# Mutating a nanobody against glyoxalase domain-containing protein 5 homolog

The target is glyoxalase domain-containing protein 5 homolog from *Dictyostelium discoideum*.

Target sequence: MFIDRLDHLVLTVSDIEKTCNFYENILGMKVITFGKDNERKALTFGNQKINLHKKGAEFEPKALLPTAGSADLCFITITPLHEVITELFQKNITIEEGPCERTGALSKPILSVYIRDPDYNLIEISNYK

Starting nanobody, numbered sequentially rather than by an antibody scheme: DVQLVESGGGLVQPGGSLRLSCAASGFTSGLLSMGWFRQAPGKEREFIGSIWIRSGNIFYAVSEKGRFTISRDNSKNTLYLQMNSLRPEDTAVYYCAAAVRGRGIGFAYWGQGTLVTVSS

A model of the two together, with the target as the first chain:
């Protein structure tokens, strides 16, 4: 068996609408509605998505301990980091850590800043050098 | 509790200079950054620049580079905004803001603002 890529993941969130507003308006992701009766929401970007489960009303099958605020995610952008920082501050999103250098999945340097989403998940936003 | 008080606003002629101060109190730990914003009548609030407390690094919005200078007096917990070559377009209420770890995802604490008017 050979895994090719991560297709999607699920975030458990306290407030679906607040999460959608954050990821759409701050990170430029697209909100889609899907599933039976259009009950489900996801965030799309590139060739990937994040499905959203409301804490306490998760769809089955689910993680054993669905927990809001338990994620630590890194997103790559081609937007230069100086512009990223300006946009974040202009939109009243503060930067908890960075700019700083890290090692990305390609075993190459990335320049990163760290923010929090509405459930206080840790969100890293990075450029490859 | 955390309080921010701006001062130093007023009327100034075009081409003039003004120094704004922001006195911070009630901060002991978890302070991440402080920043300056402004809001002109009928416009959205605009980010000017910020300082990271631990590193002392200063970041400016690209549009404000060269005219405005941010500094901080650690001994007095005071943030400064030095504004030079002022223009009528700089007329706005200027706000000091602070971000604290664990207190929201943005600048959770804001001062009441100080008015800067640039006119002849």
């Amino acid at each position: 068996m050979f895994i090719d890529r991560l297709d999607h993941l699920v975030l458990t969130v306290s407030d679906i609408e607040k999460t959608c507003n954050f990821y759409e308006n701050i990170l430029g992701m697209k909100v889609i509605t899907f599933g039976k009766d259009n009950e489900r929401k996801a965030l799309t970007f590139g060739n990937q998505k994040i499905n959203l489960h409301k804490k306490g009303a998760e769809f089955e099958p689910k993680a054993l301990l669905p927990t809001a605020g338990s994620a630590d995610l890194c997103f790559i952008t081609i937007t230069p980091l100086h512009e990223v920082i300006t946009e974040l501050f202009q939109k009243n999103i503060t930067i908890e850590e960075g700019p700083c250098e890290r090692t990305g999945a390609l075993s190459k340097p990335i320049l990163s800043v760290y923010i929090r989403d509405p459930d206080y998940n840790l969100i890293e936003i990075s450029n490859y050098k | 509790d955390v309080q921010l008080v701006e001062s130093g606003g007023g009327l100034v002629q075009p081409g003039g200079s003004l120094r704004l101060s922001c006195a911070a109190s009630g901060f002991t730990s978890g302070l991440l950054s402080m920043g300056w914003f402004r809001q002109a009548p009928g416009k959205e609030r605009e980010f000017i620049g910020s300082i990271w407390i631990r590193s002392g690094n200063i970041f400016y919005a690209v549009s404000e580079k060269g005219r405005f200078t941010i500094s901080r007096d650690n001994s007095k917990n005071t943030l400064y905004l030095q504004m030079n070559s002022l223009r009528p377009e700089d007329t706005a209420v200027y706000y000091c803001a602070a971000a604290v770890r664990g207190r929201g995802i943005g600048f959770a604490y804001w001062g009441q603002g100080t008015l800067v008017t640039v006119s002849s």

All structures and binding outcomes here are computed predictions, not measurements.

## 1. F59S

F59S, in CDR2, ranks about the same as the starting design, which remains the parent sequence. Phe59 lies against the target's helical residues His82, Ile85, Thr86 and Phe89. With serine the pose shifts, and the hydroxyl hydrogen-bonds to the backbone of target Gly98. The framework loses its bonds to target Gln90, but gains packing on the helix, while binder Arg54 pairs with target Glu96. These changes may roughly cancel.

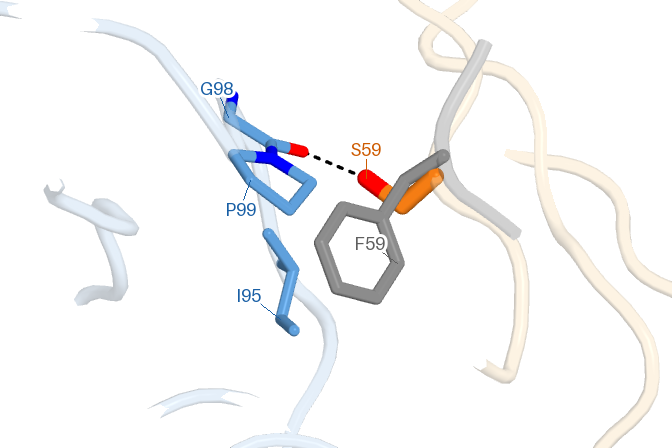
F59S near target Ile95, Gly98 and Pro99, with the old binder laid onto the new pose, the old side chain gray, the new one orange and target residues blue. In every panel, a dashed line is a polar contact in that particular model; the discussion ignores those that don't recur across predictions.

## 2. R101F

R101F, in CDR3, gives a far poorer predicted binder and is dropped. Arg101 rests against target Glu96 and forms a salt bridge with it. The mutant cannot be placed reliably on the target, plausibly because a phenyl ring offers the carboxylate neither a positive charge nor a hydrogen bond.

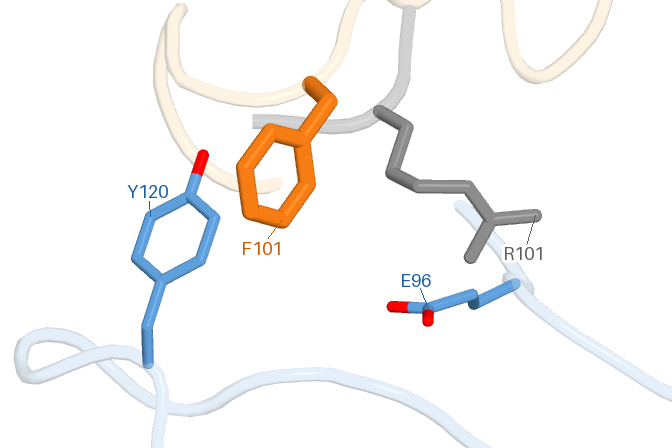
R101F with target Glu96 and Tyr120.

## 3. I105Y

The CDR3 mutant I105Y ranks far worse, so isoleucine stays. Ile105 nestles among target Phe22, Ile93, Arg116 and Tyr120, and its main chain hydrogen-bonds to that of target Thr94. Tyrosine yields no trustworthy pose. I suspect this site suits the particular shape of isoleucine, which is nonpolar and branched close to the backbone.

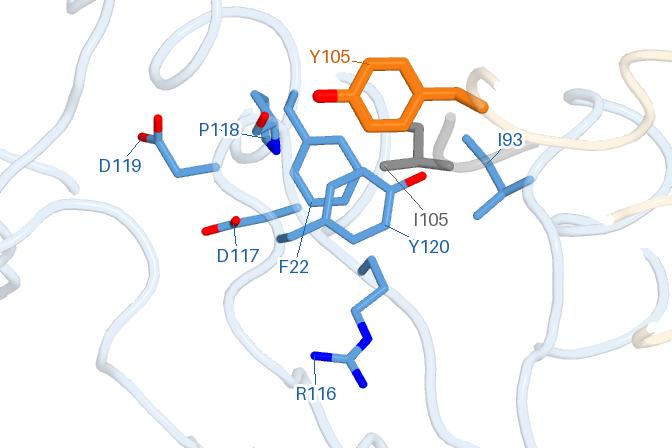
I105Y among target Phe22, Ile93, Arg116 and Tyr120.

## 4. G106Y

With G106Y, the nanobody is expected to be a much weaker binder, and the parent sequence stands. Gly106, in CDR3, only grazes target Asn92, Ile93 and Thr94. The mutant's placement is uncertain, but there may be no room for a ring here, or the loop may need glycine's backbone freedom.

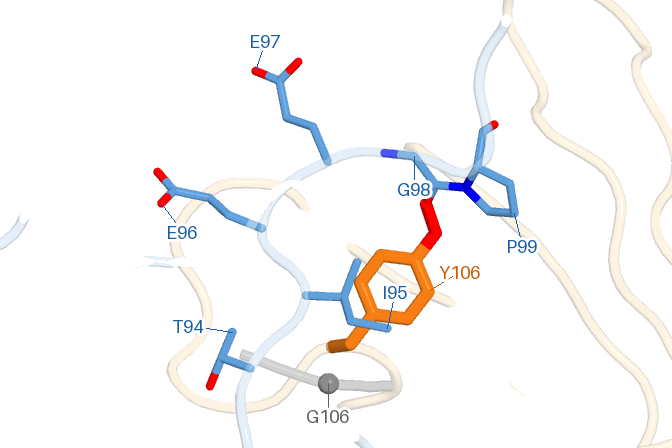
G106Y beside target Thr94 through Pro99, with the old binder laid onto the new pose.

## 5. G104W

G104W ranks far below the parent sequence and is discarded. This CDR3 glycine just brushes target Tyr120, and the tryptophan mutant has no dependable pose to interpret. Glycine may matter for shaping the loop around binder Ile105, so sparse contact need not mean spare room.

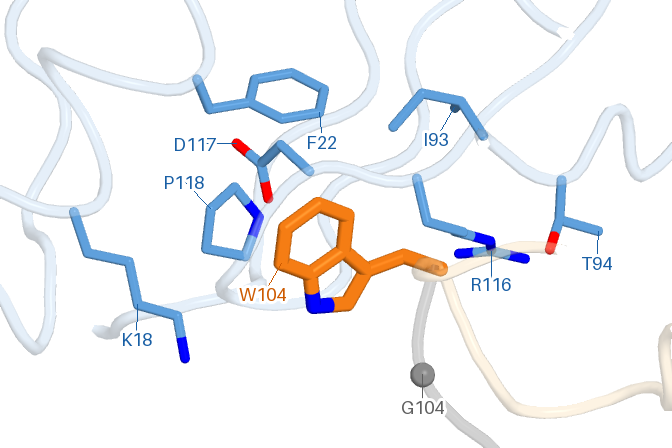
G104W with target residues including Phe22, Ile93, Thr94 and Arg116.

## 6. S33T

S33T, in CDR1, makes a far better predicted binder and becomes the parent sequence. Ser33 scarcely reaches target Thr94, whereas Thr33 packs against target Phe89. Threonine keeps the hydroxyl and adds a methyl group, which probably fills space beside that ring. The framework also engages the helix more fully: binder Tyr60 and Val62 gain backbone hydrogen bonds to target His82 and Thr86, respectively, and Val62 now touches target Glu83.

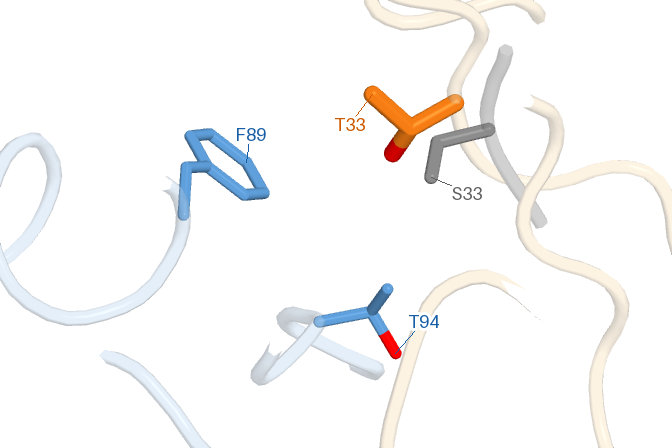
S33T with target Phe89 and Thr94.

## 7. A108N

Adding A108N gives a mutant that ranks far worse, and it is not kept. Neither residue at this CDR3 position holds a steady contact with the target. Elsewhere, binder Arg101 loses a salt bridge that it makes to target Glu97 in the parent sequence, and approaches the positively charged target Arg116. That may outweigh the contacts gained by binder Ser50 and Trp52, though why asparagine causes the rearrangement is unclear.

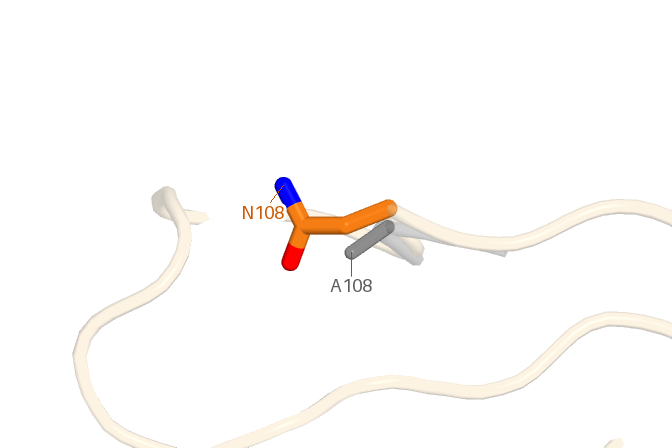
A108N, with no target residue close enough to draw.

## 8. S55R and N57L

Together, the CDR2 mutations S55R and N57L rank better, and both join S33T in the parent sequence. Neither original residue engages the target consistently. Arg55 reaches the backbone of target Gly98 and Pro99 with hydrogen bonds, and Leu57 lightly touches that proline. A long hydrogen-bond donor suits exposed loop carbonyls, and leucine suits a proline ring, but neither mutation can be credited alone.

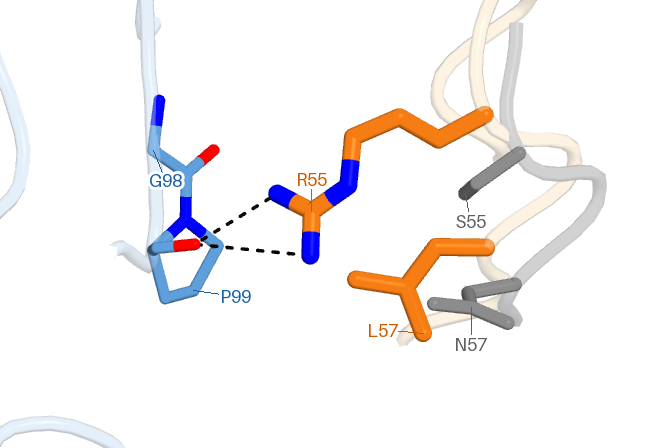
S55R and N57L with target Gly98 and Pro99.

## 9. I105L and F107Y

The CDR3 double mutant I105L and F107Y is expected to bind much more weakly and is set aside. Leu105 keeps the backbone bonds to target Thr94 but trades target Ile93 and Tyr120 for Asp117 and Pro118. Binder Phe107 lies on target Phe89 and Thr94, with a backbone bond to Asn92; Tyr107 merely packs against that asparagine. Despite new contacts elsewhere, binder Thr33 also leaves target Phe89. Uncovering that ring could be costly, but the two mutations' effects cannot be separated.

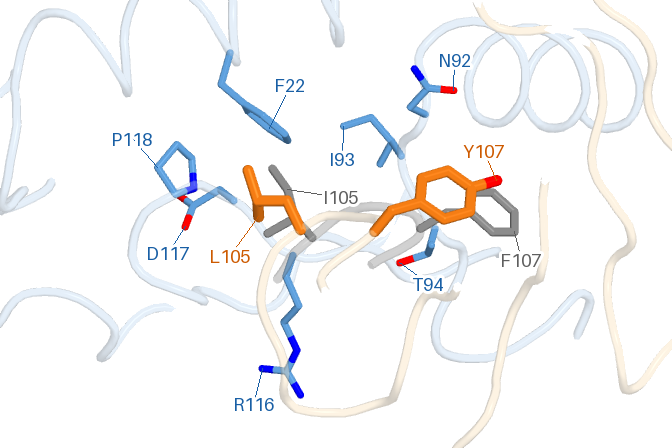
I105L and F107Y with target residues including Phe22, Asn92, Thr94 and Arg116.

## 10. W52S and L57V

Combining W52S and L57V in CDR2 produces a far poorer predicted binder, so neither is retained. Trp52 covers target Phe89, Ile95 and Pro99, and binder Leu57 skims the proline. Neither smaller replacement maintains contact, and binder Arg55 loses its bond to target Gly98. Stripping this hydrophobic patch of its cover is the likely cost, which a new salt bridge from binder Arg54 to target Glu97 does not offset.

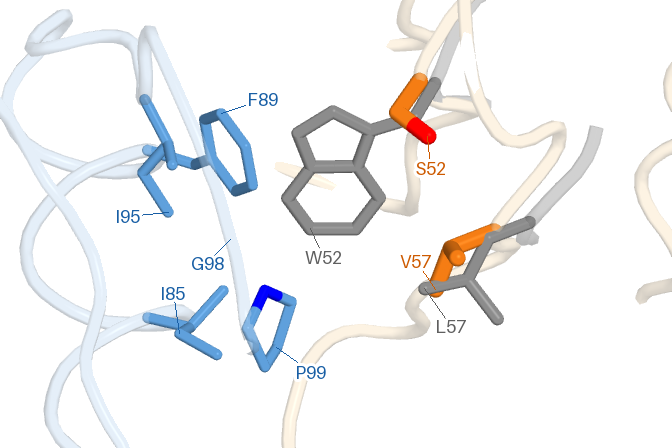
W52S and L57V near target Phe89, Ile95 and Pro99.

## 11. W52F

W52F is expected to be a stronger binder and is carried forward as the parent sequence. Like tryptophan, phenylalanine contacts target Phe89, Ile95 and Pro99. Binder Phe47 gains packing on target Thr86 and binder Arg54 pairs with target Glu97, although the bond from binder Arg55 to target Gly98 goes. The previous mutant shows the same polar exchange, so I infer that the advantage lies in a smaller ring that still covers the patch.

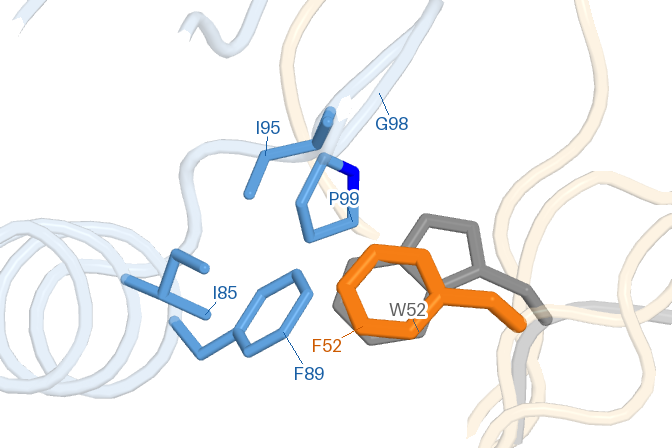
W52F near target Ile85, Phe89, Ile95 and Pro99.

## 12. I105W

I105W ranks worse, leaving the parent sequence unchanged. Tryptophan preserves isoleucine's contacts with target Phe22, Ile93 and Arg116, but exchanges Tyr120 for Pro118. The main-chain pairing with target Thr94 survives, while a further backbone bond to that residue disappears. Hydrophobicity alone seems insufficient here.

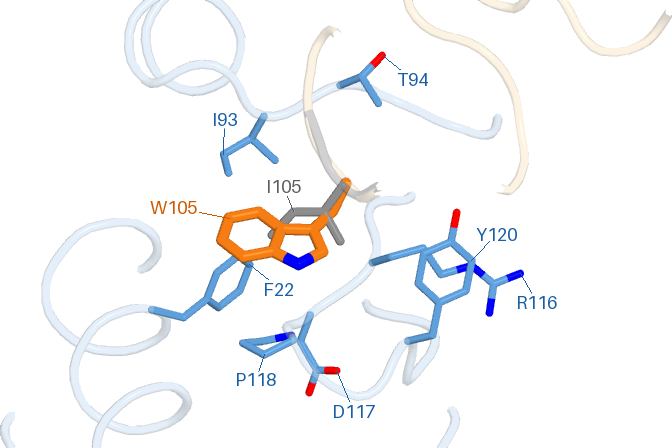
I105W among target Phe22, Ile93, Arg116, Pro118 and Tyr120.

## 13. G104N and I105K

The mutant carrying G104N and I105K is a poorer predicted binder and is not adopted. In the parent sequence, the Gly104 backbone hydrogen-bonds to target Tyr120; Asn104 only grazes target Thr94. Lys105 keeps its backbone bonds but abandons target Phe22, Ile93 and Tyr120, lying against Pro118 and the like-charged Arg116. Binder Thr33 and Phe59 also lose target Phe89. Reduced nonpolar packing probably matters, though either mutation could be responsible.

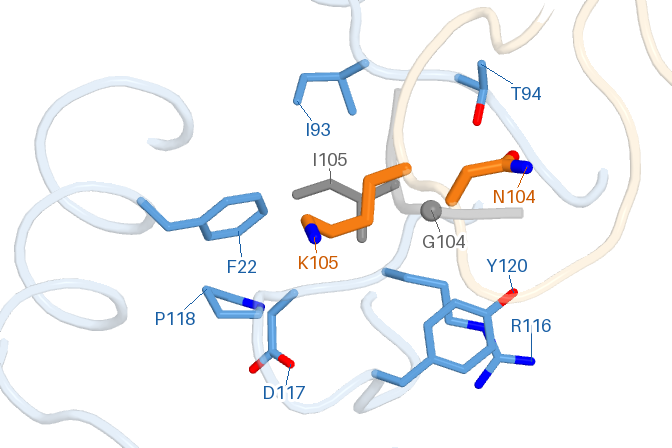
G104N and I105K with target residues including Thr94, Arg116, Pro118 and Tyr120.

## 14. A108D

A108D ranks about level with the parent sequence, which keeps alanine. Neither residue makes lasting contact with the target. Binder Phe107 gains packing on target Asn92, while binder Arg54 and Gly104 lose their links to target Glu97 and Tyr120, respectively. Unlike the similarly sized asparagine, aspartate leaves binder Arg101's salt bridges intact, which may explain the milder outcome, although the parent sequences differ.

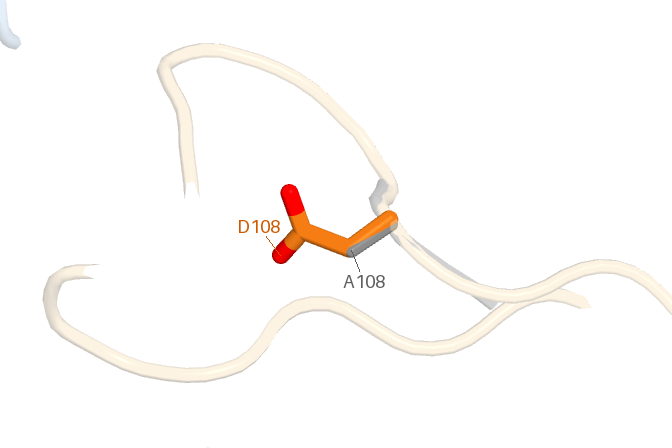
A108D, with no target residue near enough to be shown.

## What this target wants from a binder

The best design carries S33T, W52F, S55R and N57L. It ranks far better than the starting nanobody, and its interface is predicted with confidence.

Final sequence: DVQLVESGGGLVQPGGSLRLSCAASGFTSGLLTMGWFRQAPGKEREFIGSIFIRRGLIFYAVSEKGRFTISRDNSKNTLYLQMNSLRPEDTAVYYCAAAVRGRGIGFAYWGQGTLVTVSS

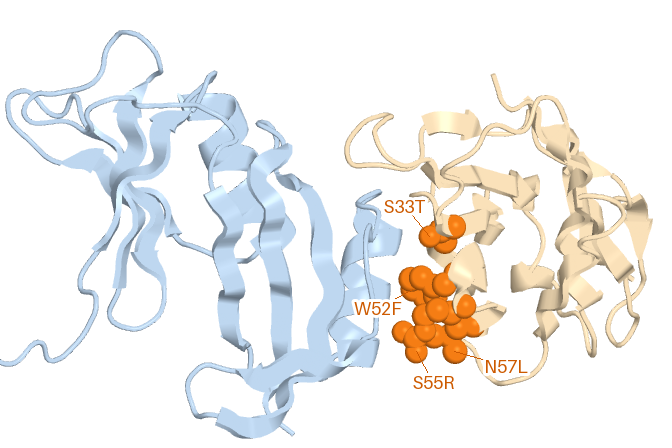
The final complex, with the target pale blue, the binder pale orange and the side chains changed by S33T, W52F, S55R and N57L as orange spheres.

The predictions favor close nonpolar packing around target Phe89, supplied by binder Thr33, Phe47, Phe52, Phe59 and Phe107. Threonine at 33 gives the clearest gain, and phenylalanine outranks tryptophan at 52, whereas 59 tolerates serine in a shifted pose. Framework Arg45, Phe47, Tyr60 and Val62 add backbone hydrogen bonds to the same helix.

Along the target loop from Glu96 to Pro99, they favor arginines: binder Arg101 and Arg54 for the carboxylates, and Arg55, accompanied by Leu57, at the proline. In CDR3 they favor isoleucine at 105, flanked by glycines, with its backbone paired to target Thr94 and its side chain among target Phe22, Ile93, Arg116 and Tyr120.

The changes to avoid, on these predictions, are replacing binder Ile105, putting large rings on its neighboring glycines, removing the charge at 101, and shrinking 52 and 57 together. Asparagine at 108 is also disfavored, even though that position makes no steady contact with the target.